# Reading a minibinder interface on glutathione S-transferase

The binder covers a surface where aromatic side chains and exposed leucines lie among charged residues and open stretches of loop backbone. This surface belongs to a glutathione S-transferase from Sphingomonadales, and the binder is a helical protein of 71 residues.

Target sequence: MKLYTSRGVANGRKVRAVASHLRLKLDLIWLDYFTGDVFSDAFARLNPTLRLPVLDDDGFLLWESTAIIQYLCGKVPGNDLYPEDPRVRADINRWLSWDLAHYNQHYSLLSLESVVKPKLLGLPNDEQAIRWAIPHLHANAAILDAHLSGRRYMVGDRISLADYAIGASEFFQHRLPFDWSGYPNINAFYDLMRAEPHLASTAVEPEEMGRRPEGARPFMEQSDPSSAARRFDHSAA

Starting binder: MEYDFTGLSPFDAMRIAYHLSKQKTEEGEEIVKQILKFVEKLLKESTKELKKEMYKNFIKIIKERLKKIKE

Predicted structure:
């Protein structure tokens, strides 16, 4: 299976961590946001939303990192990340949906405005957007922290897809203009996920985020009539 | 109409330019032209030399898309 991704971005780390946990091999095909690889016609044929990551499983193209991790679990019968018990699976699925629709909405906005734009891109932040997002993140953090009271993991007593999905954004936690001191259970959860080897191995320094590894071949658009059948070679030399 | 792109990430600006250029409409072309001006402004405002190369790449891509609208 191939994974189209860049370094350090949370959604790519989510997929890589789950694949590593399941002992599934991913051939990484690197794109670089700074060269514009993601905004090419070649990449749009893989994912019309022009976002990373994208999975290619023998011609089956799948985007949305949460859909990808669910698919990966389906390839490993009896896996411990996404149990088939309907009640356990429904509990995992509610937290996946809640993260995508609510928690991550304001967490990501703060990450963009307070870290990515000023520190990685050299751009002014949107102070009004930051002031708007903070109280919404507090409301969702209160829900998450209360849920994690007396819990090590989001669902049950073992790590699951819910933990990887929410924990994959740990990089930004202490870089946000957000006071986490009222959320000790979230702090413990992010520390647990930061230390999880399957996730920790994907961490990078801020300057490397959104980049391809040094020495990796550039993503190339193919204009050849048979380009859909042609394999891209993105392996590091 | 003059649109306000304040606070828009350069990556989302590129996604908007991609999709609107594929529509080949007068309104879409006008928005893409304004996005070009926005990204050109980001190039001028950038305080980091390495990021200037990123914005130059983005400007080139947007200009090529505008050319394709006319084709």

All structures and binding changes here are a computational model's predictions, not observations. Each mutant is made from, and compared with, the best design so far, called the template. Mutations are always in the binder, and target residues are marked as such.

## Helices 1 and 3

L50E replaces a helix 3 leucine that only grazes target R211. Against the starting template, predicted binding is better. E50 finds no steady partner, but elsewhere binder F11 meets target F34, K22 forms a salt bridge with target D41, and T47 makes a backbone hydrogen bond with target G122. Glutamate may suit a position near arginine better than leucine does, though no direct contact explains the gain. This mutant becomes the template.

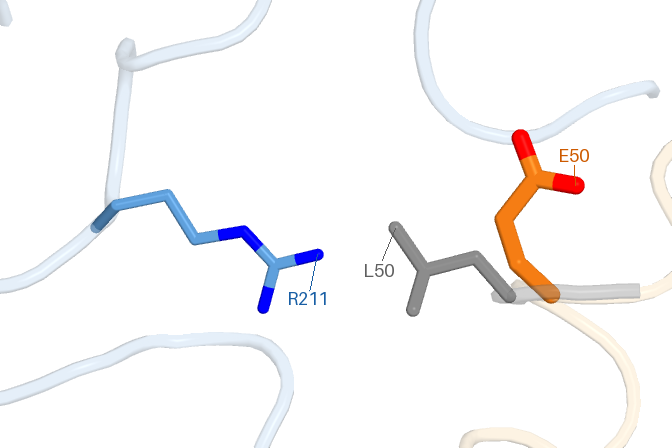
L50E beside target R211, with the old side chain gray, the new one orange and the target blue. Dashes in these pictures mark polar contacts in a single prediction; some don't hold up in repeat predictions, and the text doesn't count them.

Y18Q changes a helix 1 tyrosine that hydrogen-bonds to target D41 and rests against target D41, A44 and L50. As a result, predicted affinity falls sharply. Q18 reaches only target L50, and the links from K22 and T47 disappear. Glutamine probably cannot cover the patch as a broad ring does. The template keeps Y18.

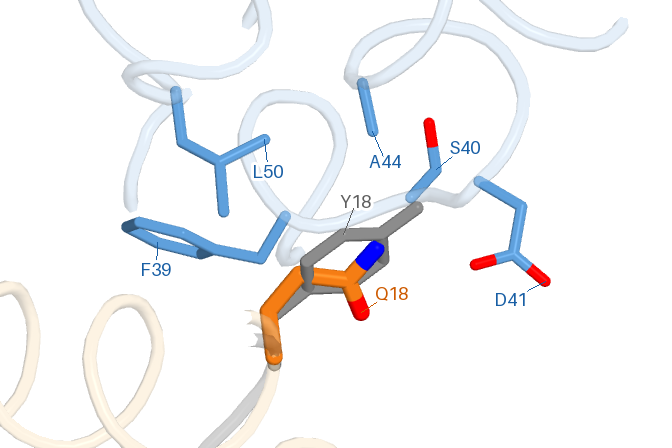
Y18Q among target F39, S40, D41, A44 and L50.

## The loops and the leucine-rich patch

S9D, K48F, M54Q and Y55L come together. In the binder's loops, S9 touches target L112, while K48 lies against target K119 and G122 and bonds to the former's backbone. On helix 3, M54 contacts target F34 and L121, and Y55 touches target L123 and bonds to the target L121 backbone. This mutant should bind about as avidly as the template. D9 keeps its neighbor, F48 keeps only target G122, Q54 keeps only target F34, and L55 skims target L123. A new contact between binder F58 and target F34 may offset the losses. None of the mutations is kept.

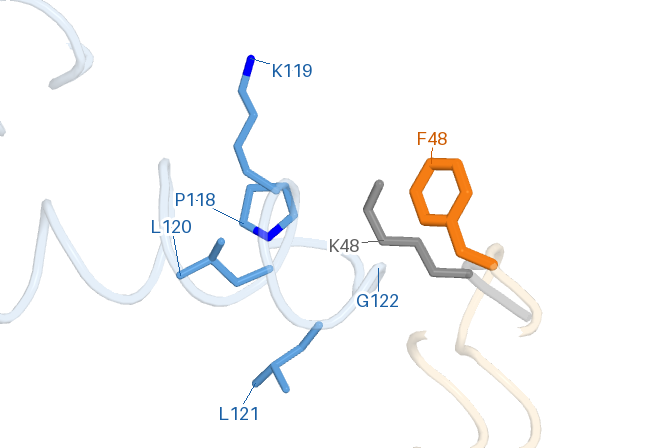
K48F beside the target stretch from P118 to G122.

Another mutant combines S9W, Y18S, L42F and M54V. The original residues touch, respectively, target L112; target D41, A44 and L50; target L123, from helix 2; and target F34 and L121. Assessed for binding, it is predicted to be far weaker than the template and is dropped. The model cannot place it reliably, so its contacts are unknown. Losing the Y18 ring is a plausible cause, given Y18Q, but the other mutations may contribute.

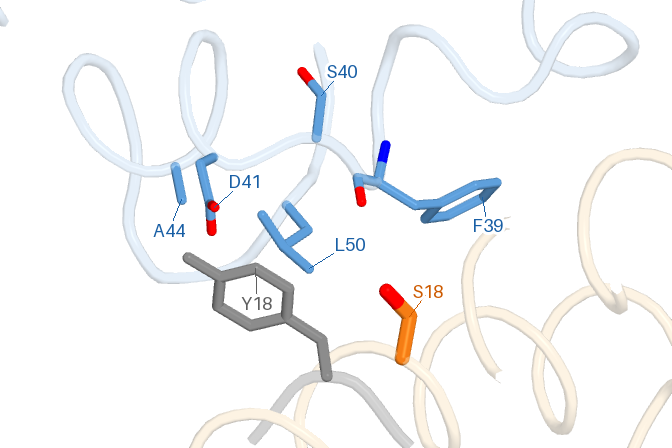
Y18S, laid onto the template's pose, near target F39, S40, D41, A44 and L50.

Y55L alone replaces the tyrosine that touches target L123 and bonds to the target L121 backbone. Mutant versus template: equivalent in predicted binding. L55 loses the bond and hardly reaches target L123, while binder T6 and E45 pick up target D126 and P124, respectively. The tyrosine's hydrogen bond seems dispensable. The template is unchanged.

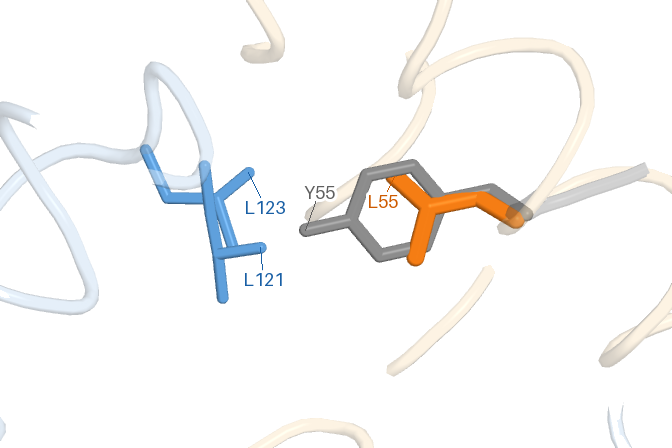
Y55L next to target L121 and L123.

G7Y puts a ring on a loop glycine that brushes target L112, E113, K117 and D126. With this mutation, computed affinity holds. Y7 lies against target N125 and D126, and its backbone bonds to target K117. E50 also pairs with target R211. However, S9 leaves target L112, F11 leaves target F34, and Y18 loses its bond to target D41, so gains and losses may cancel. G7 stays.

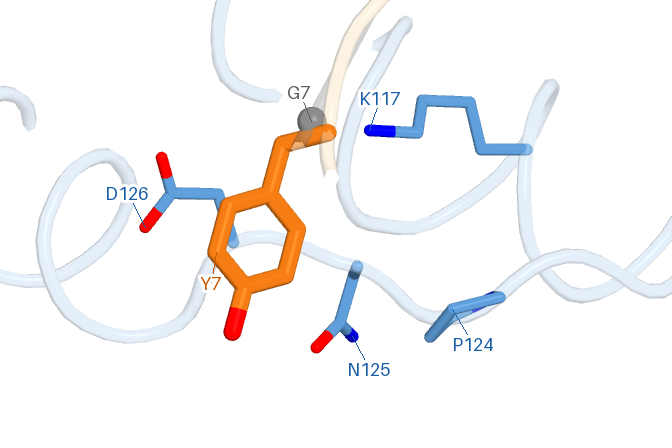
G7Y near target K117, P124, N125 and D126, with the old binder laid onto the new pose.

## Helix 3 and the aromatic patch

K51V replaces a lysine that rests on target F34, L120 and L121, close to the positive charge of target R211. The binder with K51V should bind more avidly than the template. V51 retains target F34 and L121. Its neighbor E50 now touches target F34 and forms a salt bridge with target R211, and N57 bonds to the target F34 backbone. Valine likely removes repulsion while preserving nonpolar packing. The template now carries L50E and K51V.

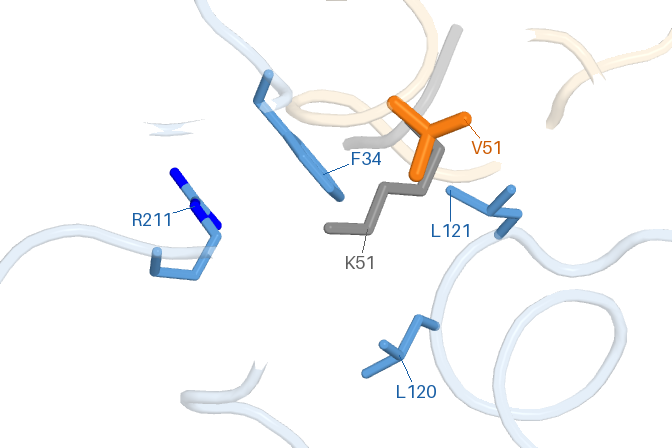
K51V among target F34, L120, L121 and R211.

F58Y adds a hydroxyl to a ring lying on target G36 and F39. In the model, this mutant binds about as strongly as the template. Y58 keeps both contacts and bonds to the target Y33 backbone, while V51 loses target F34. The new bond may only repay the cost of taking the hydroxyl out of water. The template stays as it is.

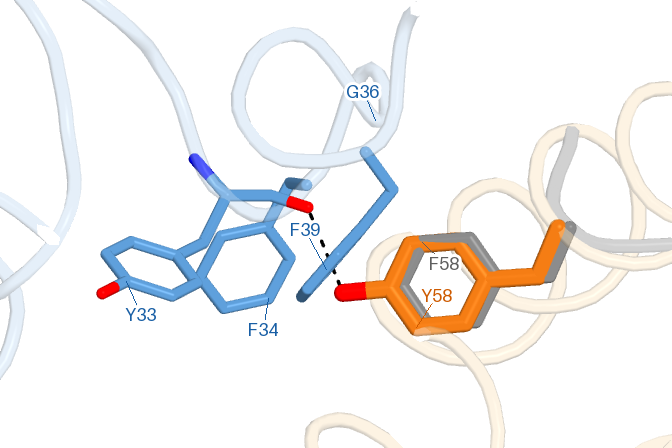
F58Y with target Y33, F34, G36 and F39.

F58H puts a smaller, more polar ring in place of that same phenylalanine on target G36 and F39. Relative to the template, predicted binding is worse. H58 only grazes target F39, and both E50 and V51 lose target F34, although Y18 and K22 regain links to target D41. The site appears to prefer the larger nonpolar face that phenylalanine and tyrosine share. F58H is set aside.

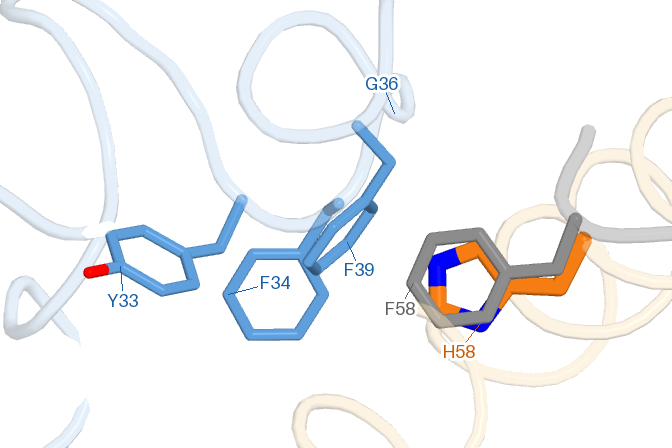
F58H with target Y33, F34, G36 and F39.

## Helix 1 and the target loop from P48 to R51

R15H, Y18F, K48F and Y55F are combined. R15 lies along target F39, L50 and the like-charged R51, bonding to the target L50 backbone. Y18 touches target A44 and L50, K48 bonds to the target K119 backbone, and Y55 skims target L123. As a result of these mutations, expected affinity decreases. H15 keeps the arginine's packing and bond, and F18 meets target F39, S40 and L50. F48 spreads over target K119 to G122, while F55 has no stable contact. Elsewhere, G7, P10 and M54 lose target K117, L123 and L121, respectively. Those losses may matter, but no single mutation can be blamed, and none is kept.

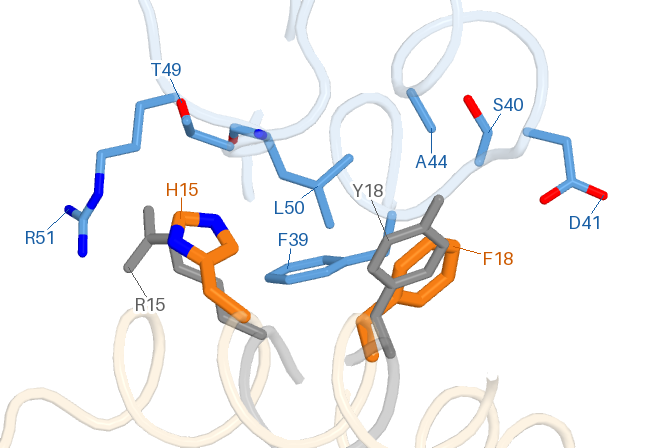
R15H and Y18F near target F39, S40, D41, A44, L50 and R51.

H19L replaces a histidine that hydrogen-bonds to the target P48 backbone. The mutant should bind about as tightly as the template. L19 barely reaches that proline, while R15 gains a bond to target Y33 and Y18 one to target D41. The histidine's bond appears replaceable, but the template retains H19.

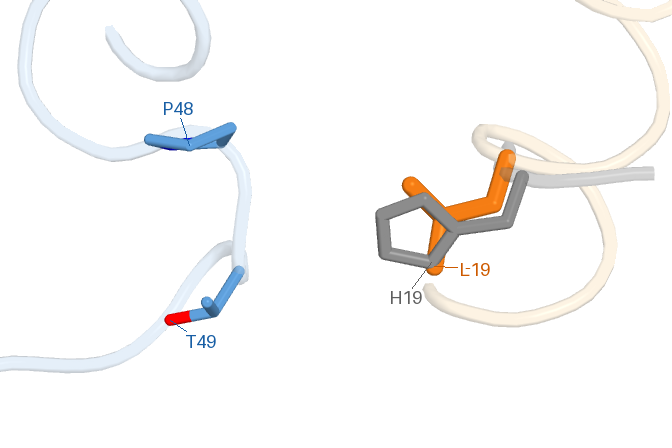
H19L beside target P48 and T49.

## Across the rim and center

G7S, Y55F, F58Y and R65F arrive together. The G7 backbone bonds to target K117, Y55 skims target L123, and F58 lies on target G36 and F39. R65, on helix 3, bonds to the target F39 backbone and pairs with target D41. When binding is assessed, the prediction is stronger than for the template. S7 bonds to target D126, F55 settles against target L123, and Y58 bonds to the target Y33 backbone. F65 gives up the arginine's polar links and just brushes target F39, while T6 takes over the bond to target K117. F58Y alone is neutral, so the gain presumably needs other members of the set, though which is unresolved. All four enter the template.

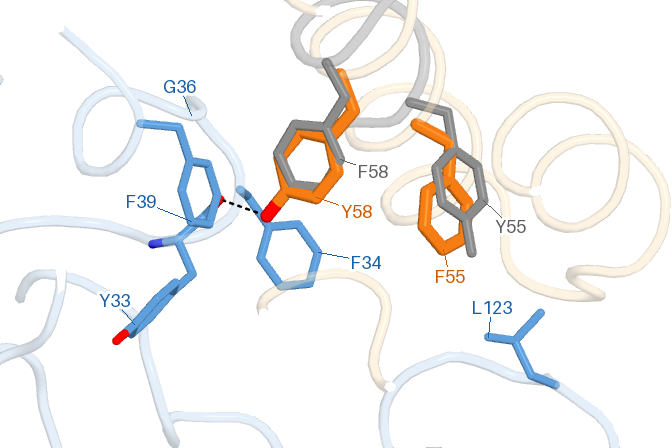
F58Y and Y55F with target Y33, F34, G36, F39 and L123.

T47N alters a loop residue whose backbone bonds to that of target G122. Compared with the template, modelled binding is equivalent. N47 preserves the bond and adds some packing on the same glycine. A main-chain link probably depends little on which of these side chains is present. T47 stays.

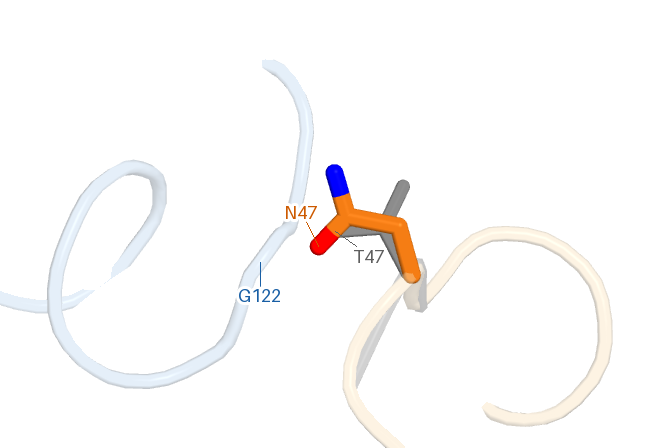
T47N beside target G122.

L42A shortens the helix 2 leucine that touches target L123. Predicted affinity holds after the change. A42 still contacts target L123, suggesting that bulk is unnecessary here. The template keeps L42.

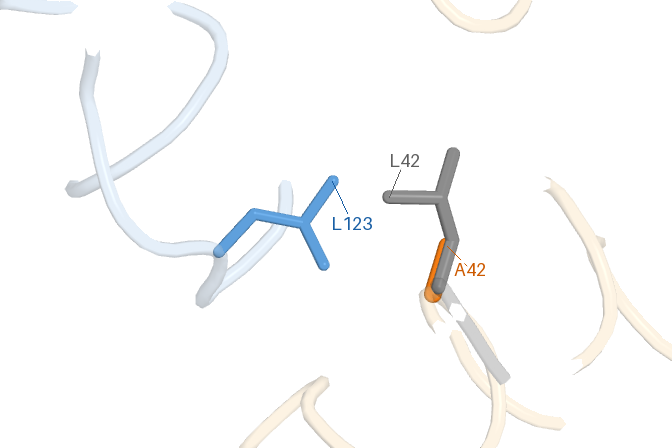
L42A beside target L123.

F11W enlarges a helix 1 ring seated among target Y33, F39 and L121. The binder with F11W is expected to bind as avidly as the template. W11 keeps those neighbors and reaches target V116, while R15 loses its bond to target Y33. The site seems to accommodate a larger ring without rewarding it, and F11 stays.

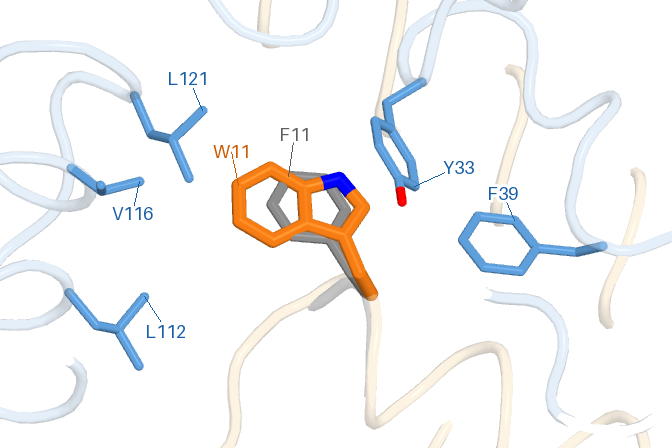
F11W among target Y33, F39, L112, V116 and L121.

## The whole interface

The best design carries G7S, L50E, K51V, Y55F, F58Y and R65F. It has a confidently modelled interface and is predicted to bind far better than the start.

Final binder: MEYDFTSLSPFDAMRIAYHLSKQKTEEGEEIVKQILKFVEKLLKESTKEEVKEMFKNYIKIIKEFLKKIKE

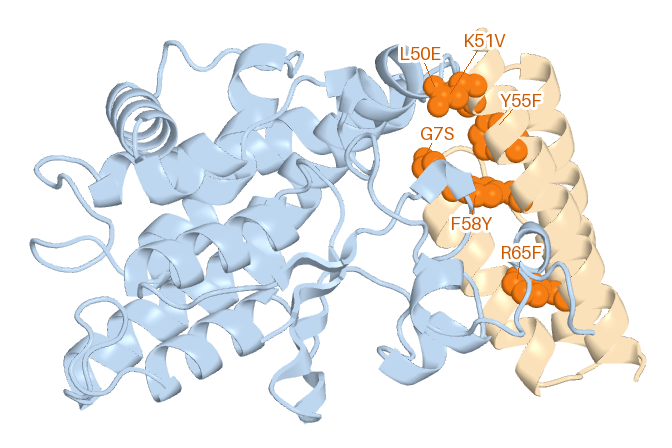
The final complex, with the target pale blue, the binder pale orange and side chains that differ from the start as orange spheres.

The predictions favor aromatic coverage around target F39: phenylalanine or tryptophan at binder position 11, and phenylalanine or tyrosine at 58. They also favor tyrosine at 18, over target D41, A44 and L50. Near target F34 and R211, they prefer glutamate at binder position 50 beside an uncharged, nonpolar residue at 51. Polar links surround this packing, with binder D12 facing target R51, K22 and K68 facing target D41, and S7 facing target D126.

Binder positions 7, 19, 42, 47 and 55 tolerate the single substitutions tried, and an added contact alone does not ensure better predicted binding. The choices to avoid are a smaller polar side chain at 18, histidine at 58 and a positive charge at 51.